Fitting a nanobody to a helical face of a SAM domain-containing protein

A helical surface that mixes hydrophobic side chains with acids and bases poses a double problem: a binder has to shield the greasy groups from water while accommodating the charges next to them. The target here, a SAM domain-containing protein from Eumalacostraca, presents such a surface to a nanobody. All structures and outcomes below are computed predictions, and none has been confirmed by experiment.

Target sequence: MTMTLGVEAAQAPKTKGKLTRPKPCYLWSTADVQKWFKRHCSEYFQLYSHLLIHHDITGKALVRMTEGTLIRLGITHPEHLEAIWREILKLRLKADIQEMKEIEMSSRI

Starting nanobody: EVQLVESGGGLVQPGGSLRLSCAASGFTSPQHKMGWFRQAPGQEREFVALIAWTVPISDYEDSAKGRFTISRDNAKNTVYLQMNSLKPEDTGVYFCAARERHRGDDKWKSYWGQGTQVTVSS

Numbering is sequential along each chain and follows no antibody scheme. At the start, the binder's Phe37, Phe47, Leu50 and Trp112 cover a strip formed by target Leu93, Ile97 and Met100, with salt bridges alongside. Each round is compared with the current lead, and its substitutions carry forward only if they improve on it.

Round 1 makes S110N, a predicted gain. In CDR3, both serine and asparagine only graze target Met100 and Ile103, so the contacts do not explain the difference. Asn110 enters the current lead.

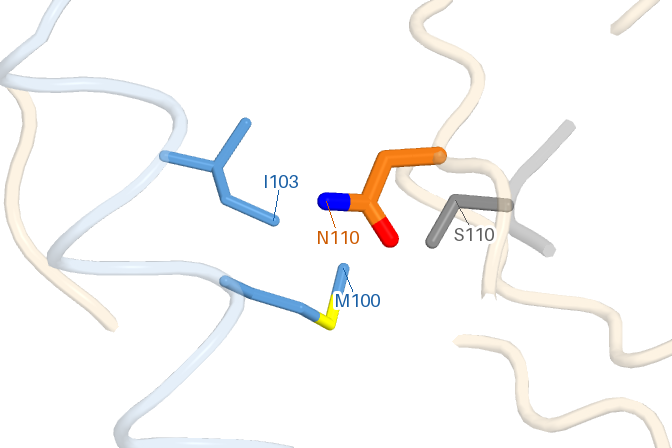
S110N beside target Met100 and Ile103, with the old side chain gray, the new one orange and target residues blue. The close-ups each come from a single predicted structure, whose polar contacts are dashed; the description keeps to bonds found in a majority of the models.

Round 2 tries T54E, and the prediction is essentially unchanged. Neither side chain holds a lasting contact with the target from this CDR2 position, and Thr54 stays.

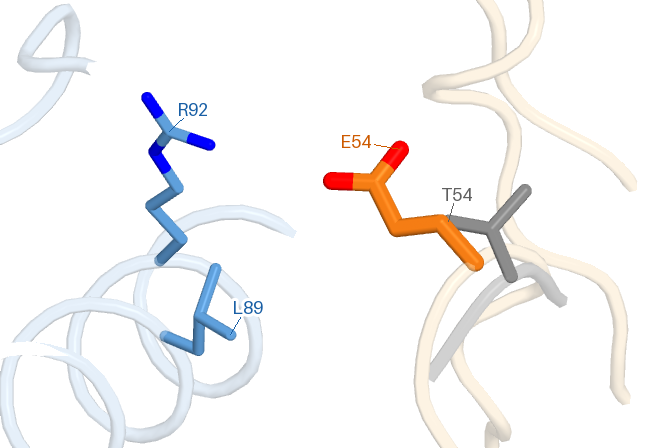
T54E with target Leu89 and Arg92.

R101Y, in round 3, also comes out level. It removes a CDR3 positive charge near target Arg64, but binder Asp106 loses its salt bridge to that arginine. The effects may cancel, and the substitution is set aside.

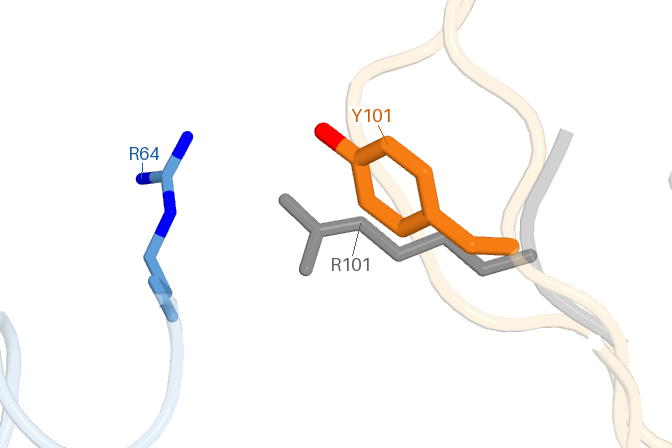
R101Y with target Arg64.

In round 4, A98H brings a predicted gain. The CDR3 alanine brushes target Met100, whereas histidine has no consistent partner, and the bridge from binder Asp106 to target Arg64 disappears. The contacts leave this gain unexplained, but His98 is kept.

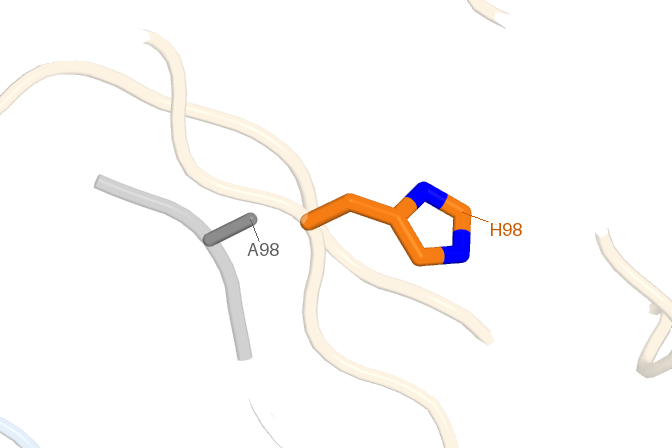
A98H, with no target residue near enough to draw.

Round 5 tests N110D and gives a predicted loss. In the current lead, Asn110 rests against target Met100. Aspartate only skims it, and binder Trp112 loses contact with it too. A negative charge may be unwelcome near the acids of this target helix.

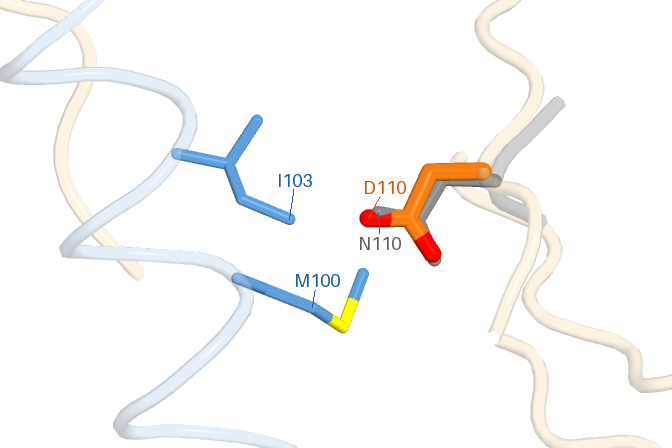
N110D with target Met100 and Ile103.

L50D follows in round 6, with a large predicted loss. Leu50 in CDR2 lies across target Leu93, Ile97 and Met100, and with aspartate the nanobody cannot be placed reliably. Burying a charge against that strip is probably too costly.

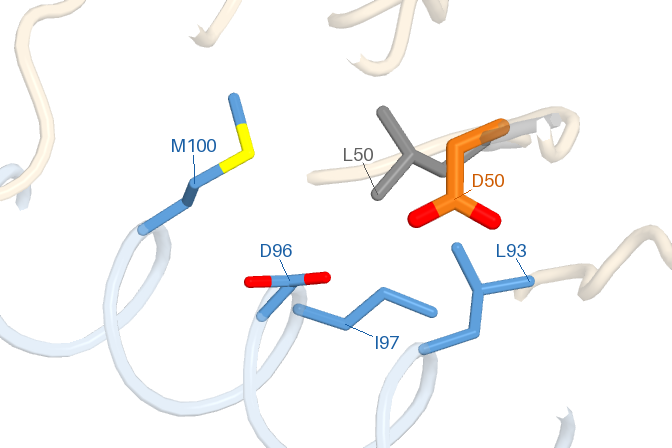
L50D overlaid on the earlier pose, with target Leu93, Asp96, Ile97 and Met100.

Round 7 combines K33S/V55G/P56R/S58R for a predicted loss. In CDR1, Ser33 makes a hydrogen bond to target Asp96 in place of lysine's salt bridge. In CDR2, Gly55 gives up target Leu89, Arg56 pairs with target Glu82, and Arg58, like serine, hardly reaches target Leu93. The new ion pair apparently fails to compensate, though no single substitution can be blamed.

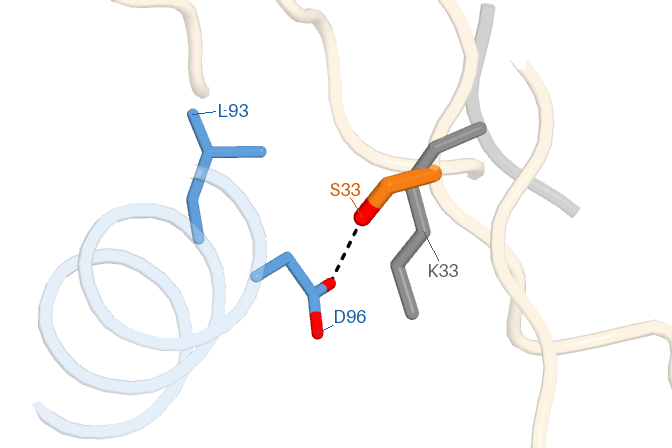
K33S with target Leu93 and Asp96.

With P56E/S58Y/W108S/N110G in round 8, the predicted loss is large. The two CDR2 positions remain peripheral. In CDR3, Ser108 replaces a lightly touching tryptophan and forms hydrogen bonds to target Asp96 and Glu99, while Gly110 lets go of target Met100. The nanobody shifts and sheds two framework salt bridges. Individual effects cannot be separated, but added hydrogen bonds clearly do not guarantee a better design.

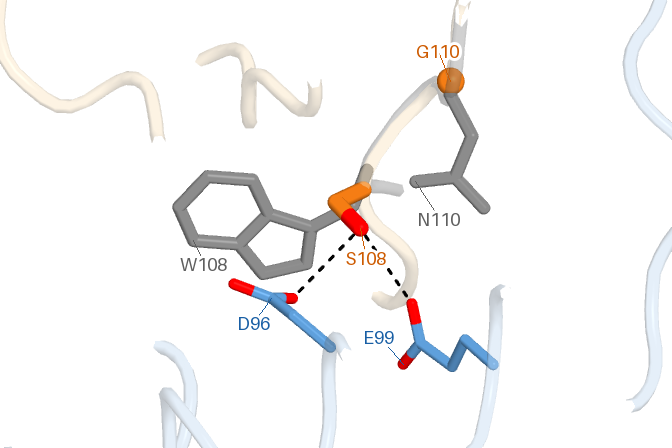
W108S/N110G with target Asp96 and Glu99, the old binder overlaid on the new pose.

Round 9, L50M, makes no appreciable predicted difference. Although the pose moves, methionine covers the same target Leu93, Ile97 and Met100, suggesting that another long hydrophobic side chain can serve. Leu50 remains.

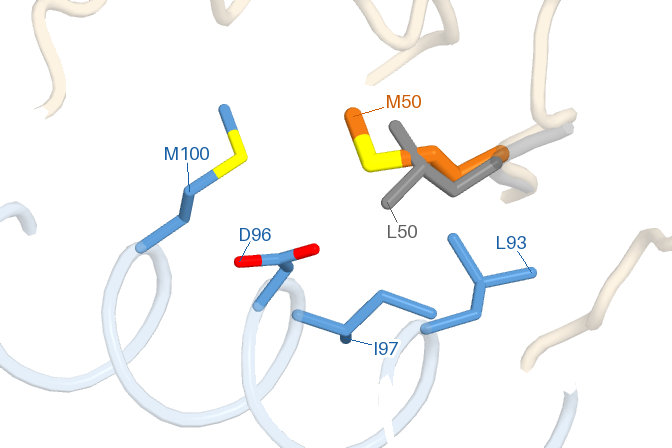
L50M with target Leu93, Asp96, Ile97 and Met100.

L50V in round 10 produces a large predicted loss. Valine retains target Leu93 and Ile97 but misses Met100, which binder Phe37 also loses as the pose shifts. The position seems to need reach as well as hydrophobicity.

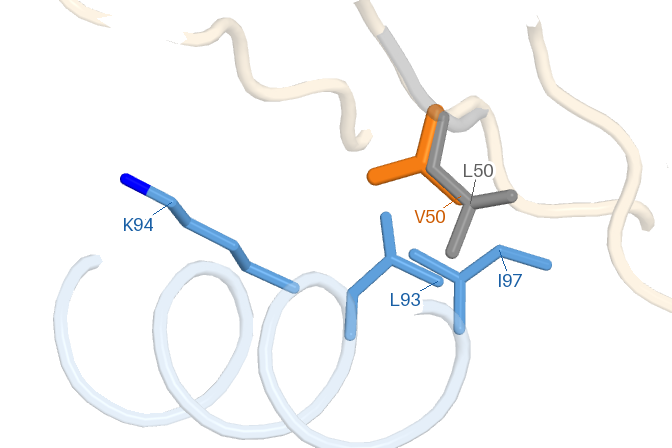
L50V with target Leu93, Lys94 and Ile97, the old binder overlaid on the new pose.

Round 11 introduces D59I, again a large predicted loss. Asp59 in CDR2 forms a salt bridge with target Lys94. Isoleucine lies against target Leu93, Lys94 and Ile97 but cannot pair with the charge, and the shifted nanobody loses two framework salt bridges. Extra nonpolar contact appears a poor trade here.

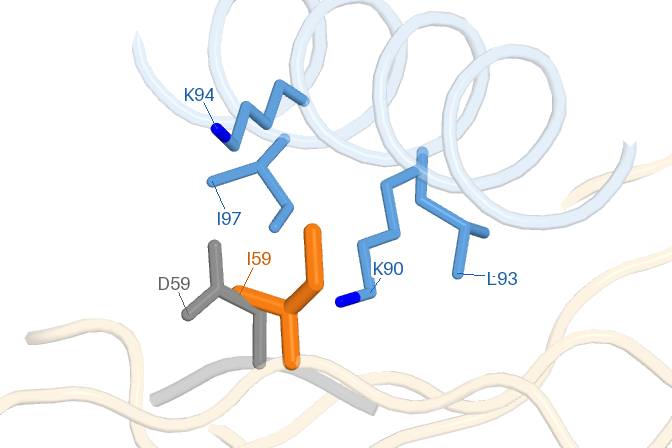
D59I with target Lys90, Leu93, Lys94 and Ile97.

For L50R in round 12, the result is a large predicted loss. Leucine's fit on the hydrophobic strip gives way to an uncertain placement of the whole binder. Arginine has length, but its charge presumably suits this spot no better than aspartate's.

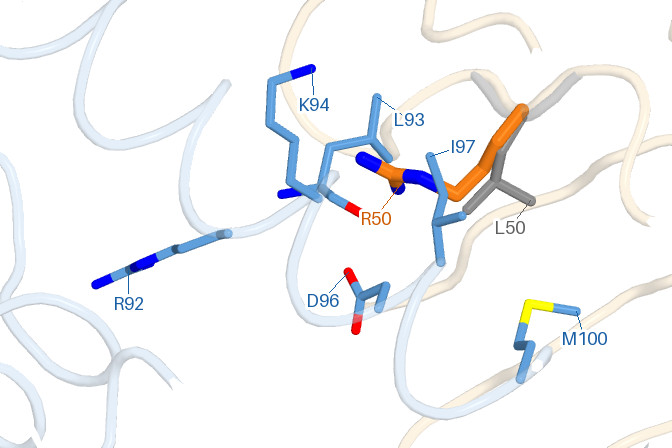
L50R overlaid on the earlier pose, with target residues including Leu93, Ile97 and Met100.

Round 13 makes R99E, and a large predicted loss follows. The binder's Arg99, in CDR3, bridges target Asp96 and Glu99 and leans on Met100. Glutamate yields no dependable complex, probably because the two target acids repel it.

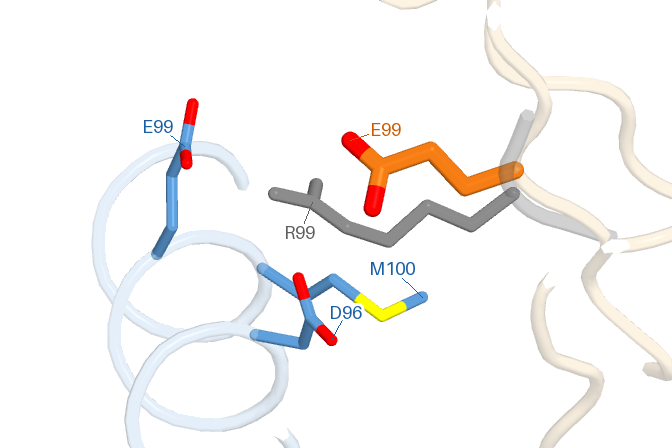
R99E overlaid on the earlier pose, with target Asp96, Glu99 and Met100.

R99H, in round 14, is a predicted loss. Histidine sits against target Asp96, Glu99 and Met100 but forms neither salt bridge. The order of arginine, then mostly neutral histidine, then glutamate suggests that positive charge matters here.

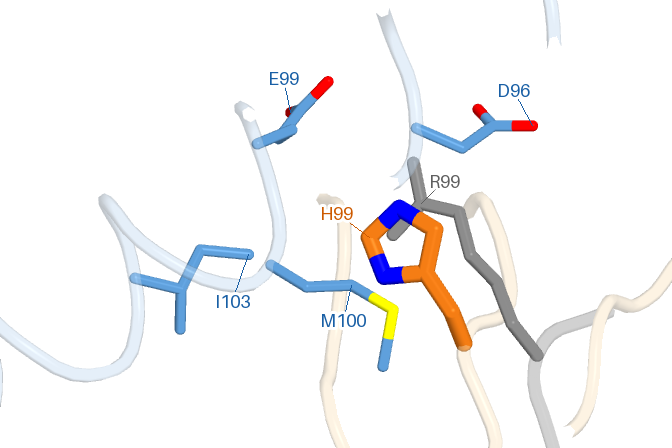
R99H with target Asp96, Glu99, Met100 and Ile103.

Round 15 tries N110Y, at a large predicted loss. Asparagine fits against target Met100, whereas tyrosine leaves the binding geometry unresolved. The ring may be too bulky.

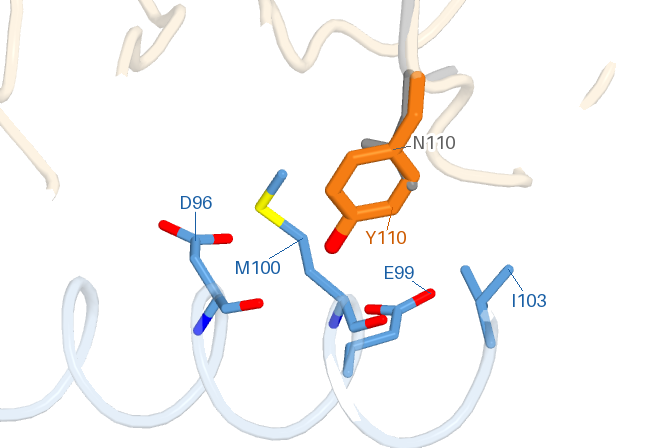
N110Y overlaid on the earlier pose, with target Asp96, Glu99, Met100 and Ile103.

N110W in round 16 likewise gives a large predicted loss, with no trustworthy arrangement against target Met100 to inspect. Taken together, the variants suggest that binder position 110 prefers a modest, uncharged side chain.

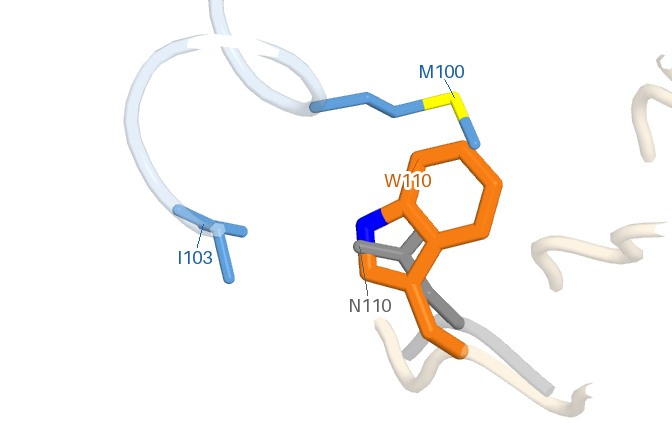
N110W overlaid on the earlier pose, with target Met100 and Ile103.

In round 17, I57D causes a large predicted loss. Ile57 in CDR2 nestles among target Arg86, Leu89 and Lys90. Despite those two bases, the aspartate variant finds no convincing orientation, so isoleucine's value probably lies in covering the leucine and their hydrocarbon stems.

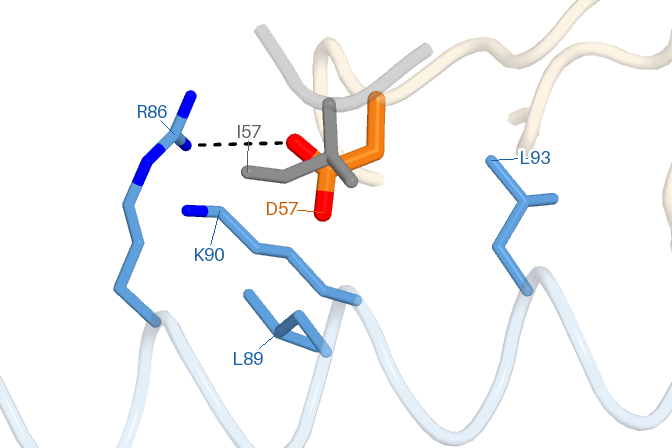
I57D overlaid on the earlier pose, with target Arg86, Leu89, Lys90 and Leu93.

Round 18 tests V55A and yields a predicted gain. The smaller CDR2 side chain loosens its contact with target Leu89, while binder Asp106 regains its bridge to target Arg64. The local contact does not account for the benefit, which may be indirect. Ala55 joins the current lead.

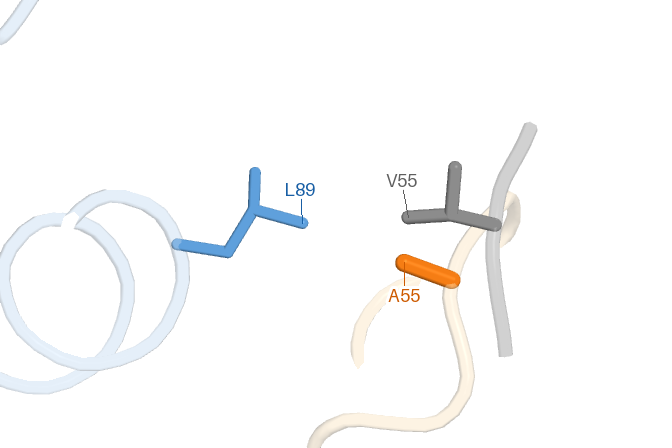
V55A with target Leu89.

Round 19 combines K33S/T54E/H98A/R101Y for a predicted gain. Ser33 exchanges the salt bridge to target Asp96 for a hydrogen bond. Glu54, unlike threonine, reaches target Leu89 and pairs with target Arg92. Ala98 again brushes target Met100, and Tyr101 lies against target Arg64 in place of a like charge. The pose shifts, letting binder Gln31 and His32 form hydrogen bonds to target Arg64 and Arg92, while binder Arg99 loses its bridge to target Glu99 and binder Asn110 eases off target Met100.

All four substitutions are kept, and none can take sole credit. T54E and R101Y are each neutral alone in an earlier lead, and H98A reverses an earlier gain, so their value seems to depend on their surroundings.

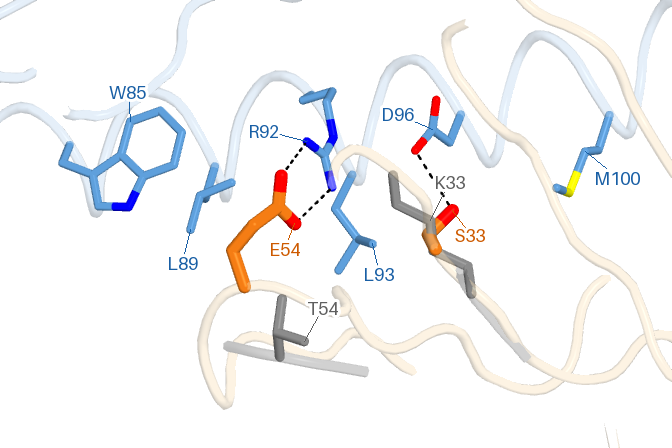
K33S/T54E with target residues including Leu89, Arg92 and Asp96.

The round 19 design is the best overall and a large predicted gain over the start. It carries K33S/T54E/V55A/R101Y/S110N, and its interface is modelled with confidence.

Final nanobody: EVQLVESGGGLVQPGGSLRLSCAASGFTSPQHSMGWFRQAPGQEREFVALIAWEAPISDYEDSAKGRFTISRDNAKNTVYLQMNSLKPEDTGVYFCAAREYHRGDDKWKNYWGQGTQVTVSS

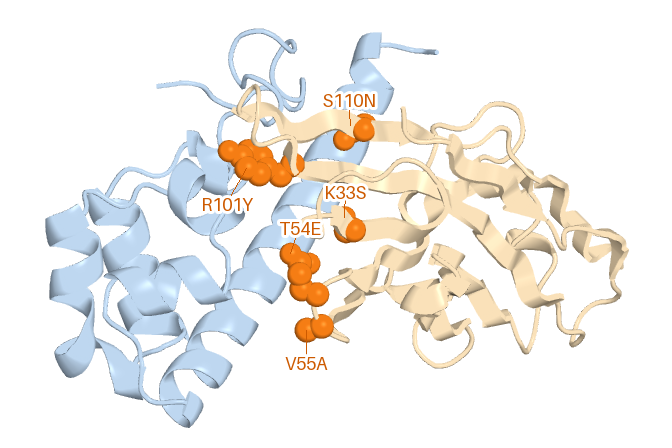
The whole final complex, with the target pale blue, the binder pale orange and side chains that differ from the start as orange spheres.

The predictions favor a binder that covers target Leu93, Ile97 and Met100 with a long hydrophobic side chain at position 50, leucine or methionine, flanked by the framework's Phe37, Phe47 and Trp112. Binder Ile57 extends this cover to target Leu89. Around it, they favor matched charges, above all binder Asp59 with target Lys94 and binder Arg99 with target Asp96. The best model also pairs binder Arg45 with target Glu104, binder Glu54 with target Arg92, and binder Asp106 with target Lys60 and Arg64, and sets the binder's Tyr101 and Trp108 against that same Arg64.

Elsewhere on the binder, alanine is preferred at position 55 and asparagine at 110. The changes to avoid for predicted binding are a charged or shortened side chain at 50, an acid at 57, loss of the charge at 59 or 99, and an acid or a large aromatic ring at 110.